A glycine-rich loop offers a binder few side chains to grip, and acidic neighbours are costly to strip of water. That is the problem posed by this site on a barstar (barnase inhibitor) domain-containing protein from Ensifer. Every structure and outcome described here is computed, and none comes from an experiment.

Target sequence: MKHLVIDCQGIATDADLWRRYLAVTNPVAGRDFGCNLDAFWDAVEGGGPGYPGRCKLTFKNAAALNHIKTGSGVSLLDALQNIARAATVVVIEFK

Starting minibinder, 65 residues: MEKFIENLKKGKYYSKEKVAILKELKAQGVSLEDILKEFKEKMKDVKDEDLKFNILDFVEAYWER

Computed backbone of the complex, before any changes:
Amino acid sequence: MKHLVIDCQGIATDADLWRRYLAVTNPVAGRDFGCNLDAFWDAVEGGGPGYPGRCKLTFKNAAALNHIKTGSGVSLLDALQNIARAATVVVIEFK
Amino acid sequence: MEKFIENLKKGKYYSKEKVAILKELKAQGVSLEDILKEFKEKMKDVKDEDLKFNILDFVEAYWER
Repeated sequence: MKHLVIDCQGIATDADLWRRYLAVTNPVAGRDFGCNLDAFWDAVEGGGPGYPGRCKLTFKNAAALNHIKTGSGVSLLDALQNIARAATVVVIEFK
Repeated sequence: MEKFIENLKKGKYYSKEKVAILKELKAQGVSLEDILKEFKEKMKDVKDEDLKFNILDFVEAYWER
């Protein structure tokens, strides 16, 4: 199983996160990735566009994501942690 | 499954429906070989080869988890 690390240091917006995600993972059908939380869910838990393959995906310096607010009102980090708990194929960790 | 594949042929991808199908079939004891065969047959008219590859890889990984 490959191990991919996304360094979240310096991320100010959700768009910054998705840009790094694509740069690090270079996923199959990545150009069709929707660059939002729903798309990320579809990719990691469903094999949709942006699926990074079978991997361990680590968000390093993940505390940087706490001050980015999502549409639901929770932080981007909280939203990603919810996805990580539900994911069964991609192993998602935060450091 | 038939609804998921029908939508996929239209370029629409509904991952929640696929995962629900996979969960049910795995609980019923369907083998990995049989489910891959079924997806390959059902997706034969889907033109997006990258997406088909993703779907088959995810199914395989799901069965191994």

Mutations always refer to the binder. Each design is made from the running best and compared with it, beginning with the starting binder, which the model cannot place reliably on the target.

Ser15Ala+Lys18Tyr+Asn54Gln alters two positions in helix 2 and one in helix 4, none with assignable contacts. The design comes out behind in the prediction. Its placement is also uncertain, so no contact explains the decline.

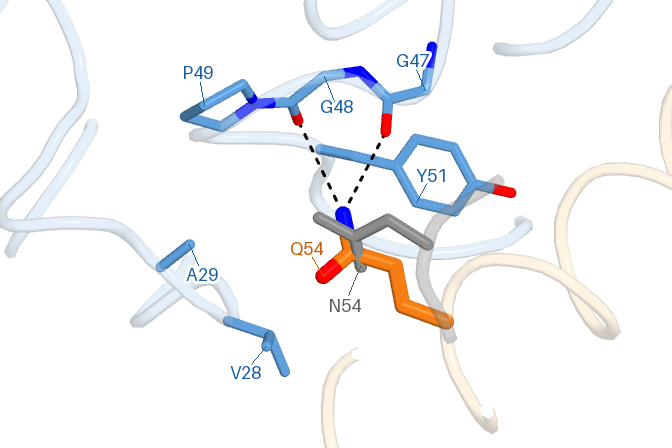
Asn54Gln, with the old side chain in gray, the new in orange, and target Val28, Ala29, Gly47 and Tyr51 in blue. Each close-up shows one of several predicted models, with close polar atoms joined by dashes; the text follows the consensus of the predictions, so the two can differ.

Ile55Phe+Glu60Arg adds an aromatic ring and reverses a charge in helix 4, where the original partners are unknown. The prediction is essentially unchanged, and the starting binder is retained. Phe55 grazes target Gly47 and Arg60 finds no lasting partner, apparently too little to matter.

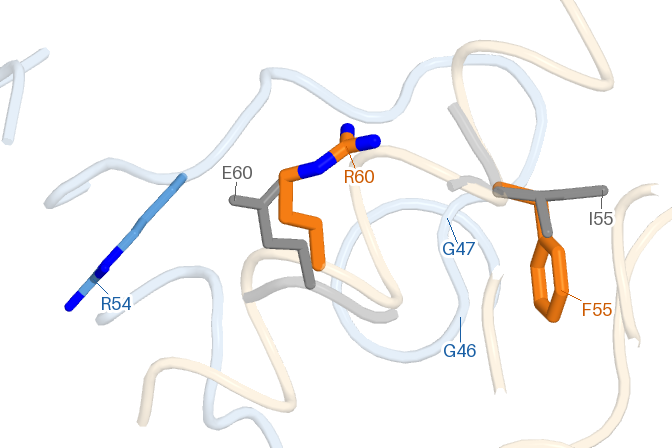
Ile55Phe and Glu60Arg with target Gly46, Gly47 and Arg54.

Asp50Leu+Asn54Asp+Glu60Tyr replaces three polar residues of helix 4, again without known partners. By the model, this design is less likely to bind. No dependable interface emerges to show why.

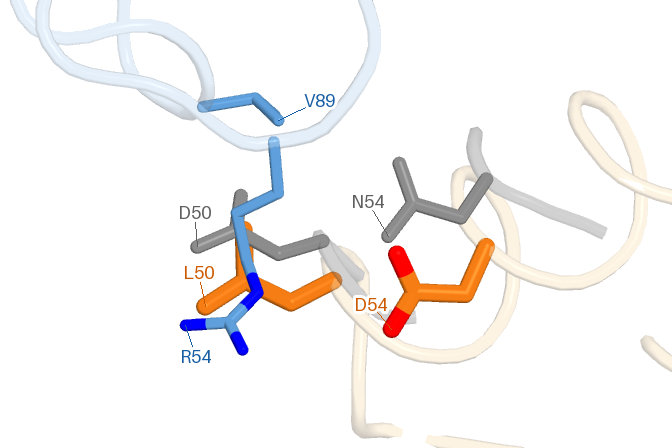
Asn54Asp and Asp50Leu with target Arg54 and Val89, the old binder overlaid on the new pose.

Lys18Gly+Phe58Arg removes a side chain from helix 2 and trades a ring for a charge in helix 4, with no earlier contacts to consult. It falls behind in the prediction. Glycine may destabilize the helix, but the position on the target remains too uncertain to establish a cause.

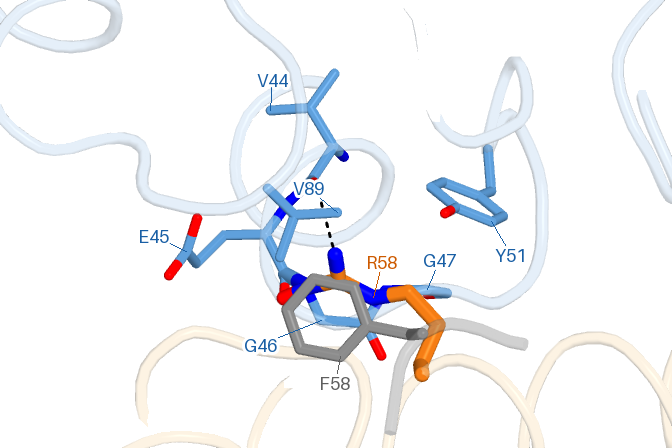
Phe58Arg with target Val44, Glu45, Tyr51 and Val89.

Tyr13Arg+Asp57Leu changes a loop aromatic and a helix 4 acid, whose contacts are likewise undefined. The model rates binding as less likely. The complex stays unresolved, leaving the result unexplained.

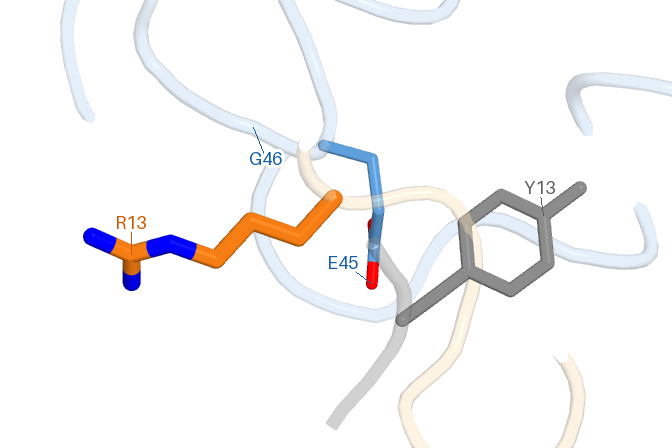
Tyr13Arg with target Glu45 and Gly46, the old binder overlaid on the new pose.

Ser15Pro+Lys16Arg changes neighbours at the start of helix 2, neither with an established partner. The design comes out far ahead in the prediction and becomes the running best. The binder now has a defined position, with Pro15 resting against target Asp42, Gly46 and Gly48, and Arg16 brushing target Trp41, Asp42 and Glu45. Proline plausibly stiffens the start of the helix while presenting a compact ring to exposed backbone, although this pair alone cannot apportion the credit.

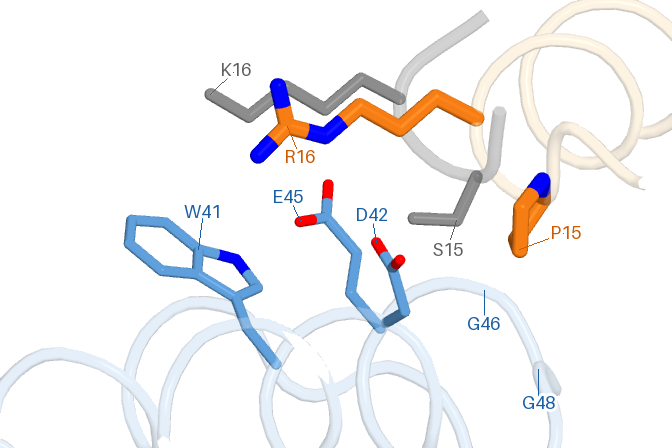
Ser15Pro and Lys16Arg with target Trp41, Asp42, Glu45, Gly46 and Gly48.

Tyr13Ile+Phe53Leu+Tyr62Phe alters three aromatics. Tyr13 hydrogen-bonds to the backbone of target Gly47 and lies against Gly48 and Pro49 beside it. In helix 4, Phe53 meets target Val28, and Tyr62 meets target Thr88 and Val89. The design is far less likely to bind, by the model. Its placement becomes unreliable, perhaps through lost ring packing and hydrogen bonding, though no single mutation can be blamed.

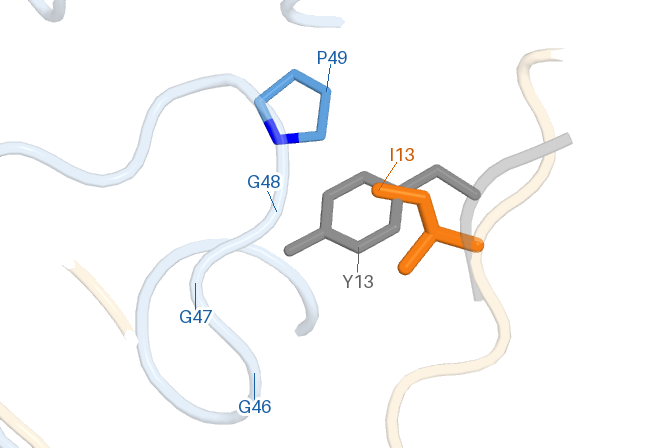
Tyr13Ile with target Gly46 to Pro49, the variant overlaid on the earlier pose.

In Lys3Glu+Lys18Asn, the helix 1 lysine has no persistent target contact, whereas Lys18 hydrogen-bonds to the backbone of target Gly46. The prediction puts this design behind. Asn18 only skims that glycine, binder Val19 loses contact with it, and binder Tyr13 gains a hydrogen bond to its backbone. With these mixed shifts and a simultaneous charge reversal, the cause is unclear.

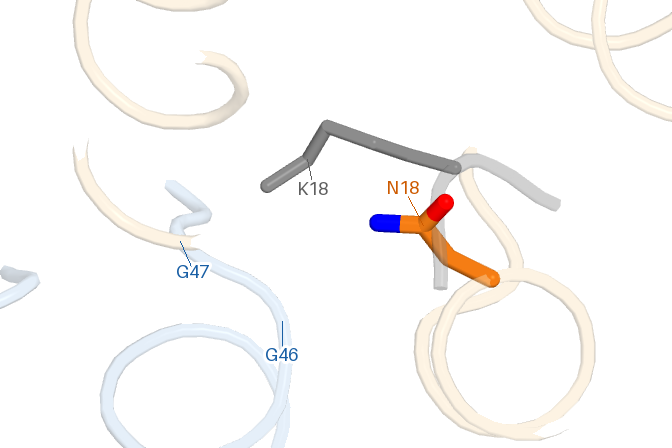
Lys18Asn with target Gly46 and Gly47.

Asp50Asn+Phe58Tyr+Tyr62Phe makes three conservative changes in helix 4. Asp50 contacts target Val28, Phe58 lies against target Gly46, Gly47, Tyr51 and Val89, and Tyr62 covers target Thr88 and Val89. The design drops far behind in the prediction, with no trustworthy interface. A hydroxyl may be poorly accommodated at 58 or missed at 62, or the charge at 50 may matter.

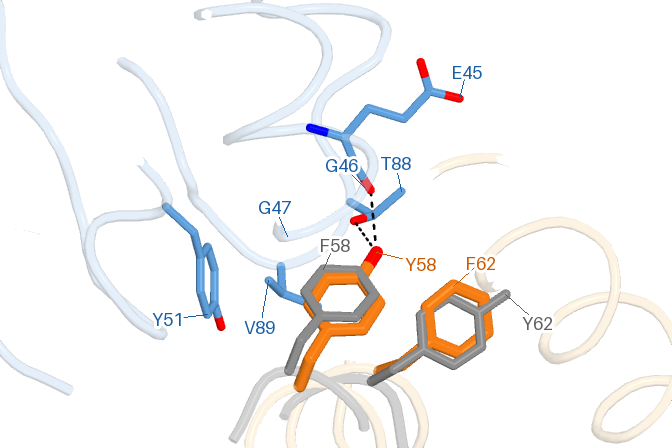
Phe58Tyr and Tyr62Phe with target Gly46, Gly47, Tyr51, Thr88 and Val89.

Pro15Ser+Arg16Lys+Leu25Lys+Lys44Ser restores the original residues at 15 and 16, which face target Asp42 and its surroundings. Leu25 in helix 2 and Lys44 in a loop have no regular partners. Predicted binding becomes far less likely. The binder loses its defined position, and the reversions are the likelier cause because only they alter contacting residues.

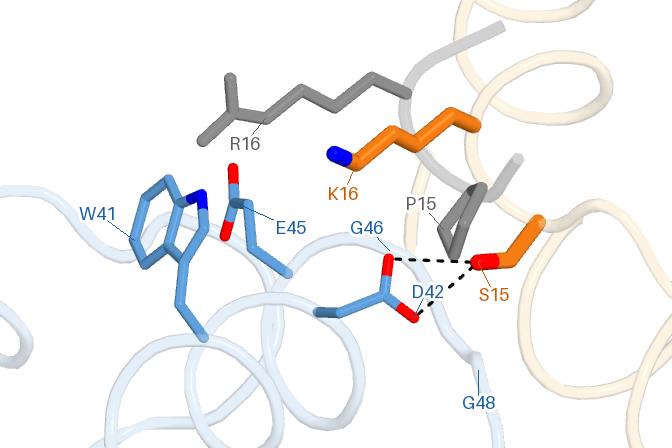
Pro15Ser and Arg16Lys with target Trp41, Asp42, Glu45, Gly46 and Gly48.

Asn54Tyr changes a single helix 4 residue in light contact with target Ala29 and Tyr51. It comes out far behind in the prediction, and the complex is no longer well defined. Light contact need not mean spare room, and the ring is probably too bulky for the space beside the target loop.

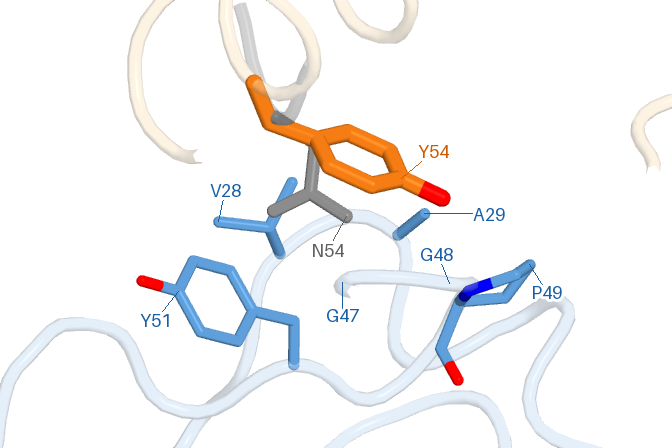
Asn54Tyr with target Val28, Ala29, Gly47, Gly48 and Tyr51.

Pro15Ser alone replaces the ring lying against target Asp42, Gly46 and Gly48, leaving binder Arg16 in place. By the model, the design is far less likely to bind. Arginine evidently cannot hold the arrangement without proline, whose rigidity and nonpolar surface probably account for much of the earlier gain.

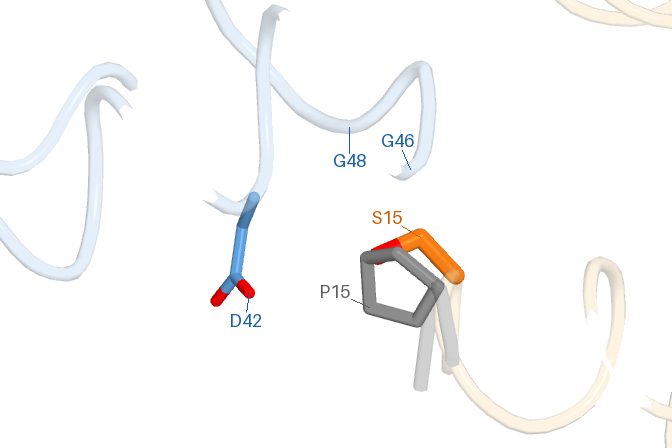
Pro15Ser with target Asp42, Gly46 and Gly48.

Phe4Tyr+Lys10Gln+Arg16Lys+Phe58Trp includes two helix 1 residues without stable contacts. Arg16 brushes target Trp41, Asp42 and Glu45, while Phe58 spans target Gly46, Gly47, Tyr51 and Val89. The design comes out ahead in the prediction, and all four mutations are carried forward. Trp58 hydrogen-bonds to the backbone of target Val44 and presses against target Glu45, Gly47, Tyr51 and Val89. Tyr4 and Lys16 make only glancing contacts, and Gln10 none that persists. Binder Pro15 shifts toward target Trp41 and Glu45, while binder Tyr13 picks up target Asp42. The indole, a broad ring with an NH donor, suits exposed backbone and may explain the gain, but it is not tested alone.

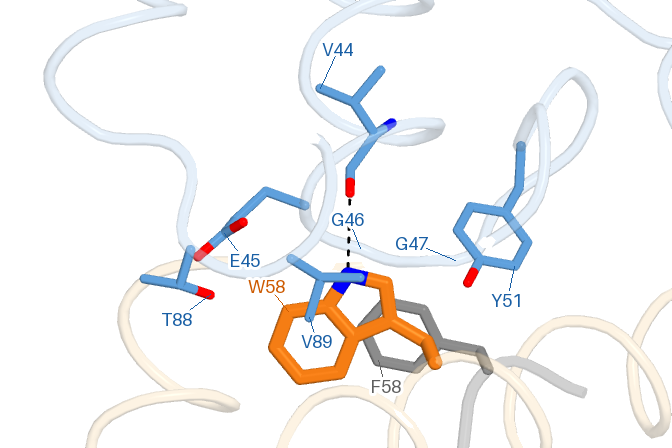
Phe58Trp with target Val44, Glu45, Gly47, Tyr51 and Val89.

Lys18Arg+Arg65Leu changes two residues that hydrogen-bond to target backbone, Lys18 at target Glu45 and Gly46 and the terminal Arg65 at target Thru88's backbone. The prediction stays about level, and neither mutation is kept. Arg18 has no lasting contact, while Leu65 lies against target Thr88 and Val89. Binder Pro15 loses packing, but binder Lys23 gains a salt bridge to target Glu45 and binder Asn54 a hydrogen bond to the backbone of target Val28, so gains and losses may cancel.

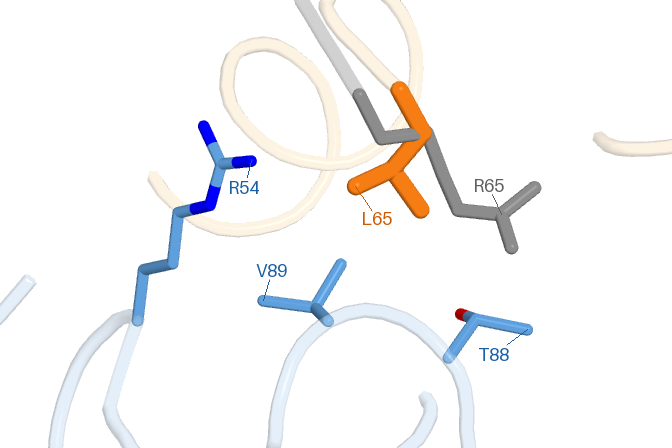
Arg65Leu with target Arg54, Thr88 and Val89.

Trp63Met replaces a helix 4 residue that makes no sustained contact with the target. The design is more likely to bind, by the model, and becomes the running best. Met63 also lacks a target partner, and binder Val19 loses its contact with target Glu45. The contacts do not explain the gain, which might arise within the binder's own fold.

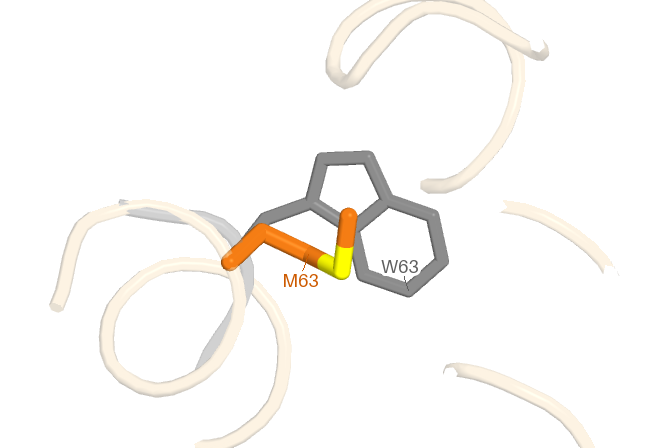
Trp63Met, with no target residue near enough to draw.

Asn54Glu+Ala61Met lengthens two helix 4 side chains. Asn54 now sits among target Val28, Gly47 and Tyr51 and hydrogen-bonds to the backbone of target Gly48, while Ala61 meets target Arg54 and Val89. The design falls far behind in the prediction and cannot be placed with confidence. Crowding at either position, or a carboxylate forced against backbone carbonyls, could be responsible.

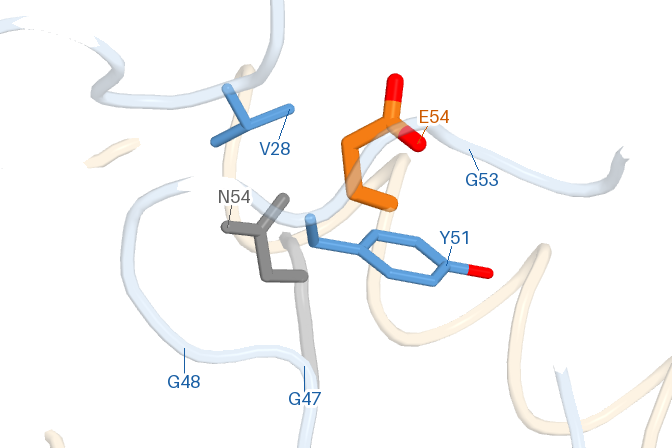
Asn54Glu with target Val28, Gly47, Gly48, Tyr51 and Gly53.

Lys18Val+Leu25Lys+Glu60Lys replaces the lysine that hydrogen-bonds to the backbone of target Glu45 and Gly46, along with two residues lacking steady partners. The model rates it more likely to bind, and it becomes the running best. Val18 merely grazes target Gly46, and neither new lysine engages the target. Binder Asp50 gains contact with target Ala29, and binder Asn54 a hydrogen bond to the backbone of target Val28. However, binder Trp58 loses a hydrogen bond to the backbone of target Glu45, and binder Asp48 approaches the like-charged target Asp32. The Lys18 bonds thus appear dispensable here. A more positive net charge may suit the acidic site, but the mutations are not separated.

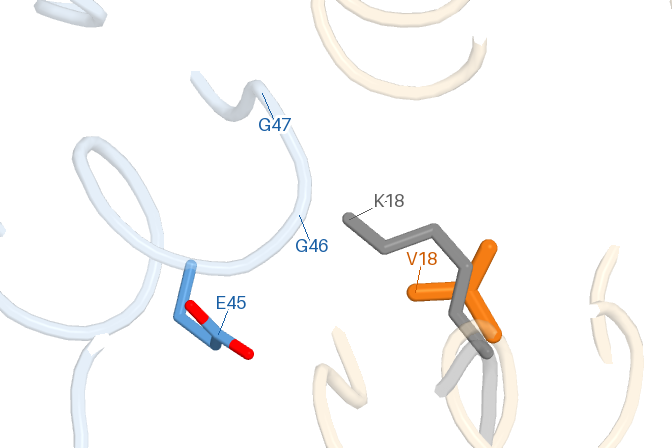
Lys18Val with target Glu45, Gly46 and Gly47.

Pro15Ile+Leu51Trp+Arg65Asp changes three contacting residues. Pro15 rests on target Trp41 and Glu45, Leu51 in helix 4 on target Gly48 and Pro49, and Arg65 on target Thr88. The design comes out far behind in the prediction, without a reliable placement. Losing proline is a plausible cause, given Pro15Ser, although bulk at 51 and the added acid may contribute.

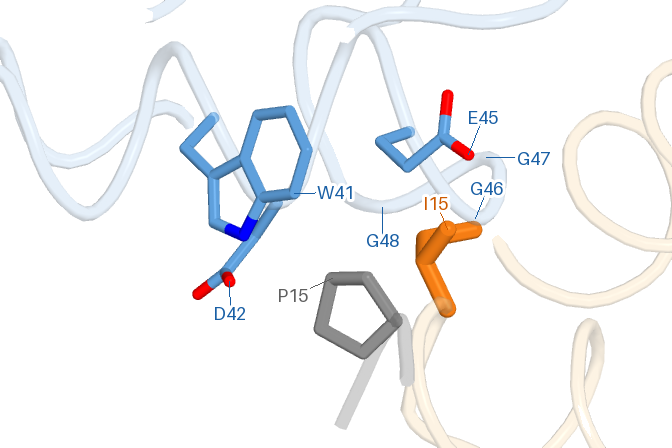
Pro15Ile with target Trp41, Asp42 and Glu45 to Gly48, the variant overlaid on the earlier pose.

The best design overall carries Phe4Tyr+Lys10Gln+Ser15Pro+Lys18Val+Leu25Lys+Phe58Trp+Glu60Lys+Trp63Met. By the model, it is far more likely to bind than the starting binder, and its interface is confidently predicted.

Final sequence: MEKYIENLKQGKYYPKEVVAILKEKKAQGVSLEDILKEFKEKMKDVKDEDLKFNILDWVKAYMER

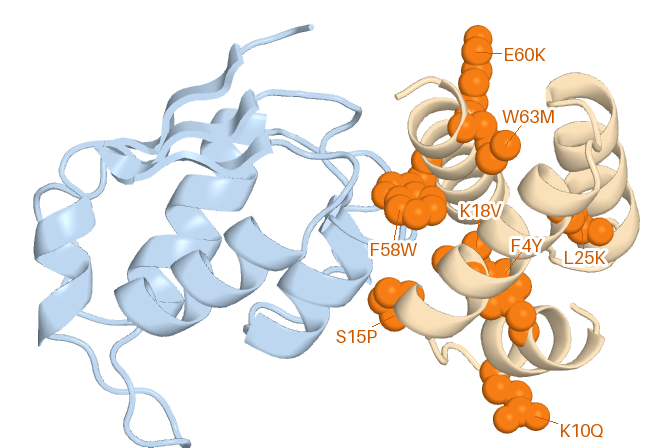
The final complex, with the target pale blue, the binder pale orange and side chains that differ from the start as orange spheres.

The predictions favor a binder that surrounds the target's glycine-rich loop with rings and hydrogen bonds to backbone. The clearest preference is for proline at binder position 15, against target Trp41 and Glu45. Nearby, binder Tyr13 covers target Asp42, Gly48 and Pro49. Helix 4 carries most of the remaining interface. Position 54 is best served, among the residues tried, by a small neutral asparagine that bonds to the backbone of target Val28 and Gly48. Position 58 appears to suit tryptophan, which reaches the backbone of target Val44 and the side chains of target Tyr51 and Val89.

On the weaker evidence of combined mutations, the predictions also favor keeping binder Asp50, Leu51, the small Ala61 and the aromatics at 13, 53 and 62. In the modelled complex, binder Asp50 forms a salt bridge with target Arg31, and binder Asp57 a hydrogen bond with target Tyr51. Positions outside the interface can matter too, as methionine at 63 shows. The predictions disfavor replacing Pro15 or placing a bulky ring at 54 and, less certainly, introducing an acid at 54 or stripping the aromatics that line the interface.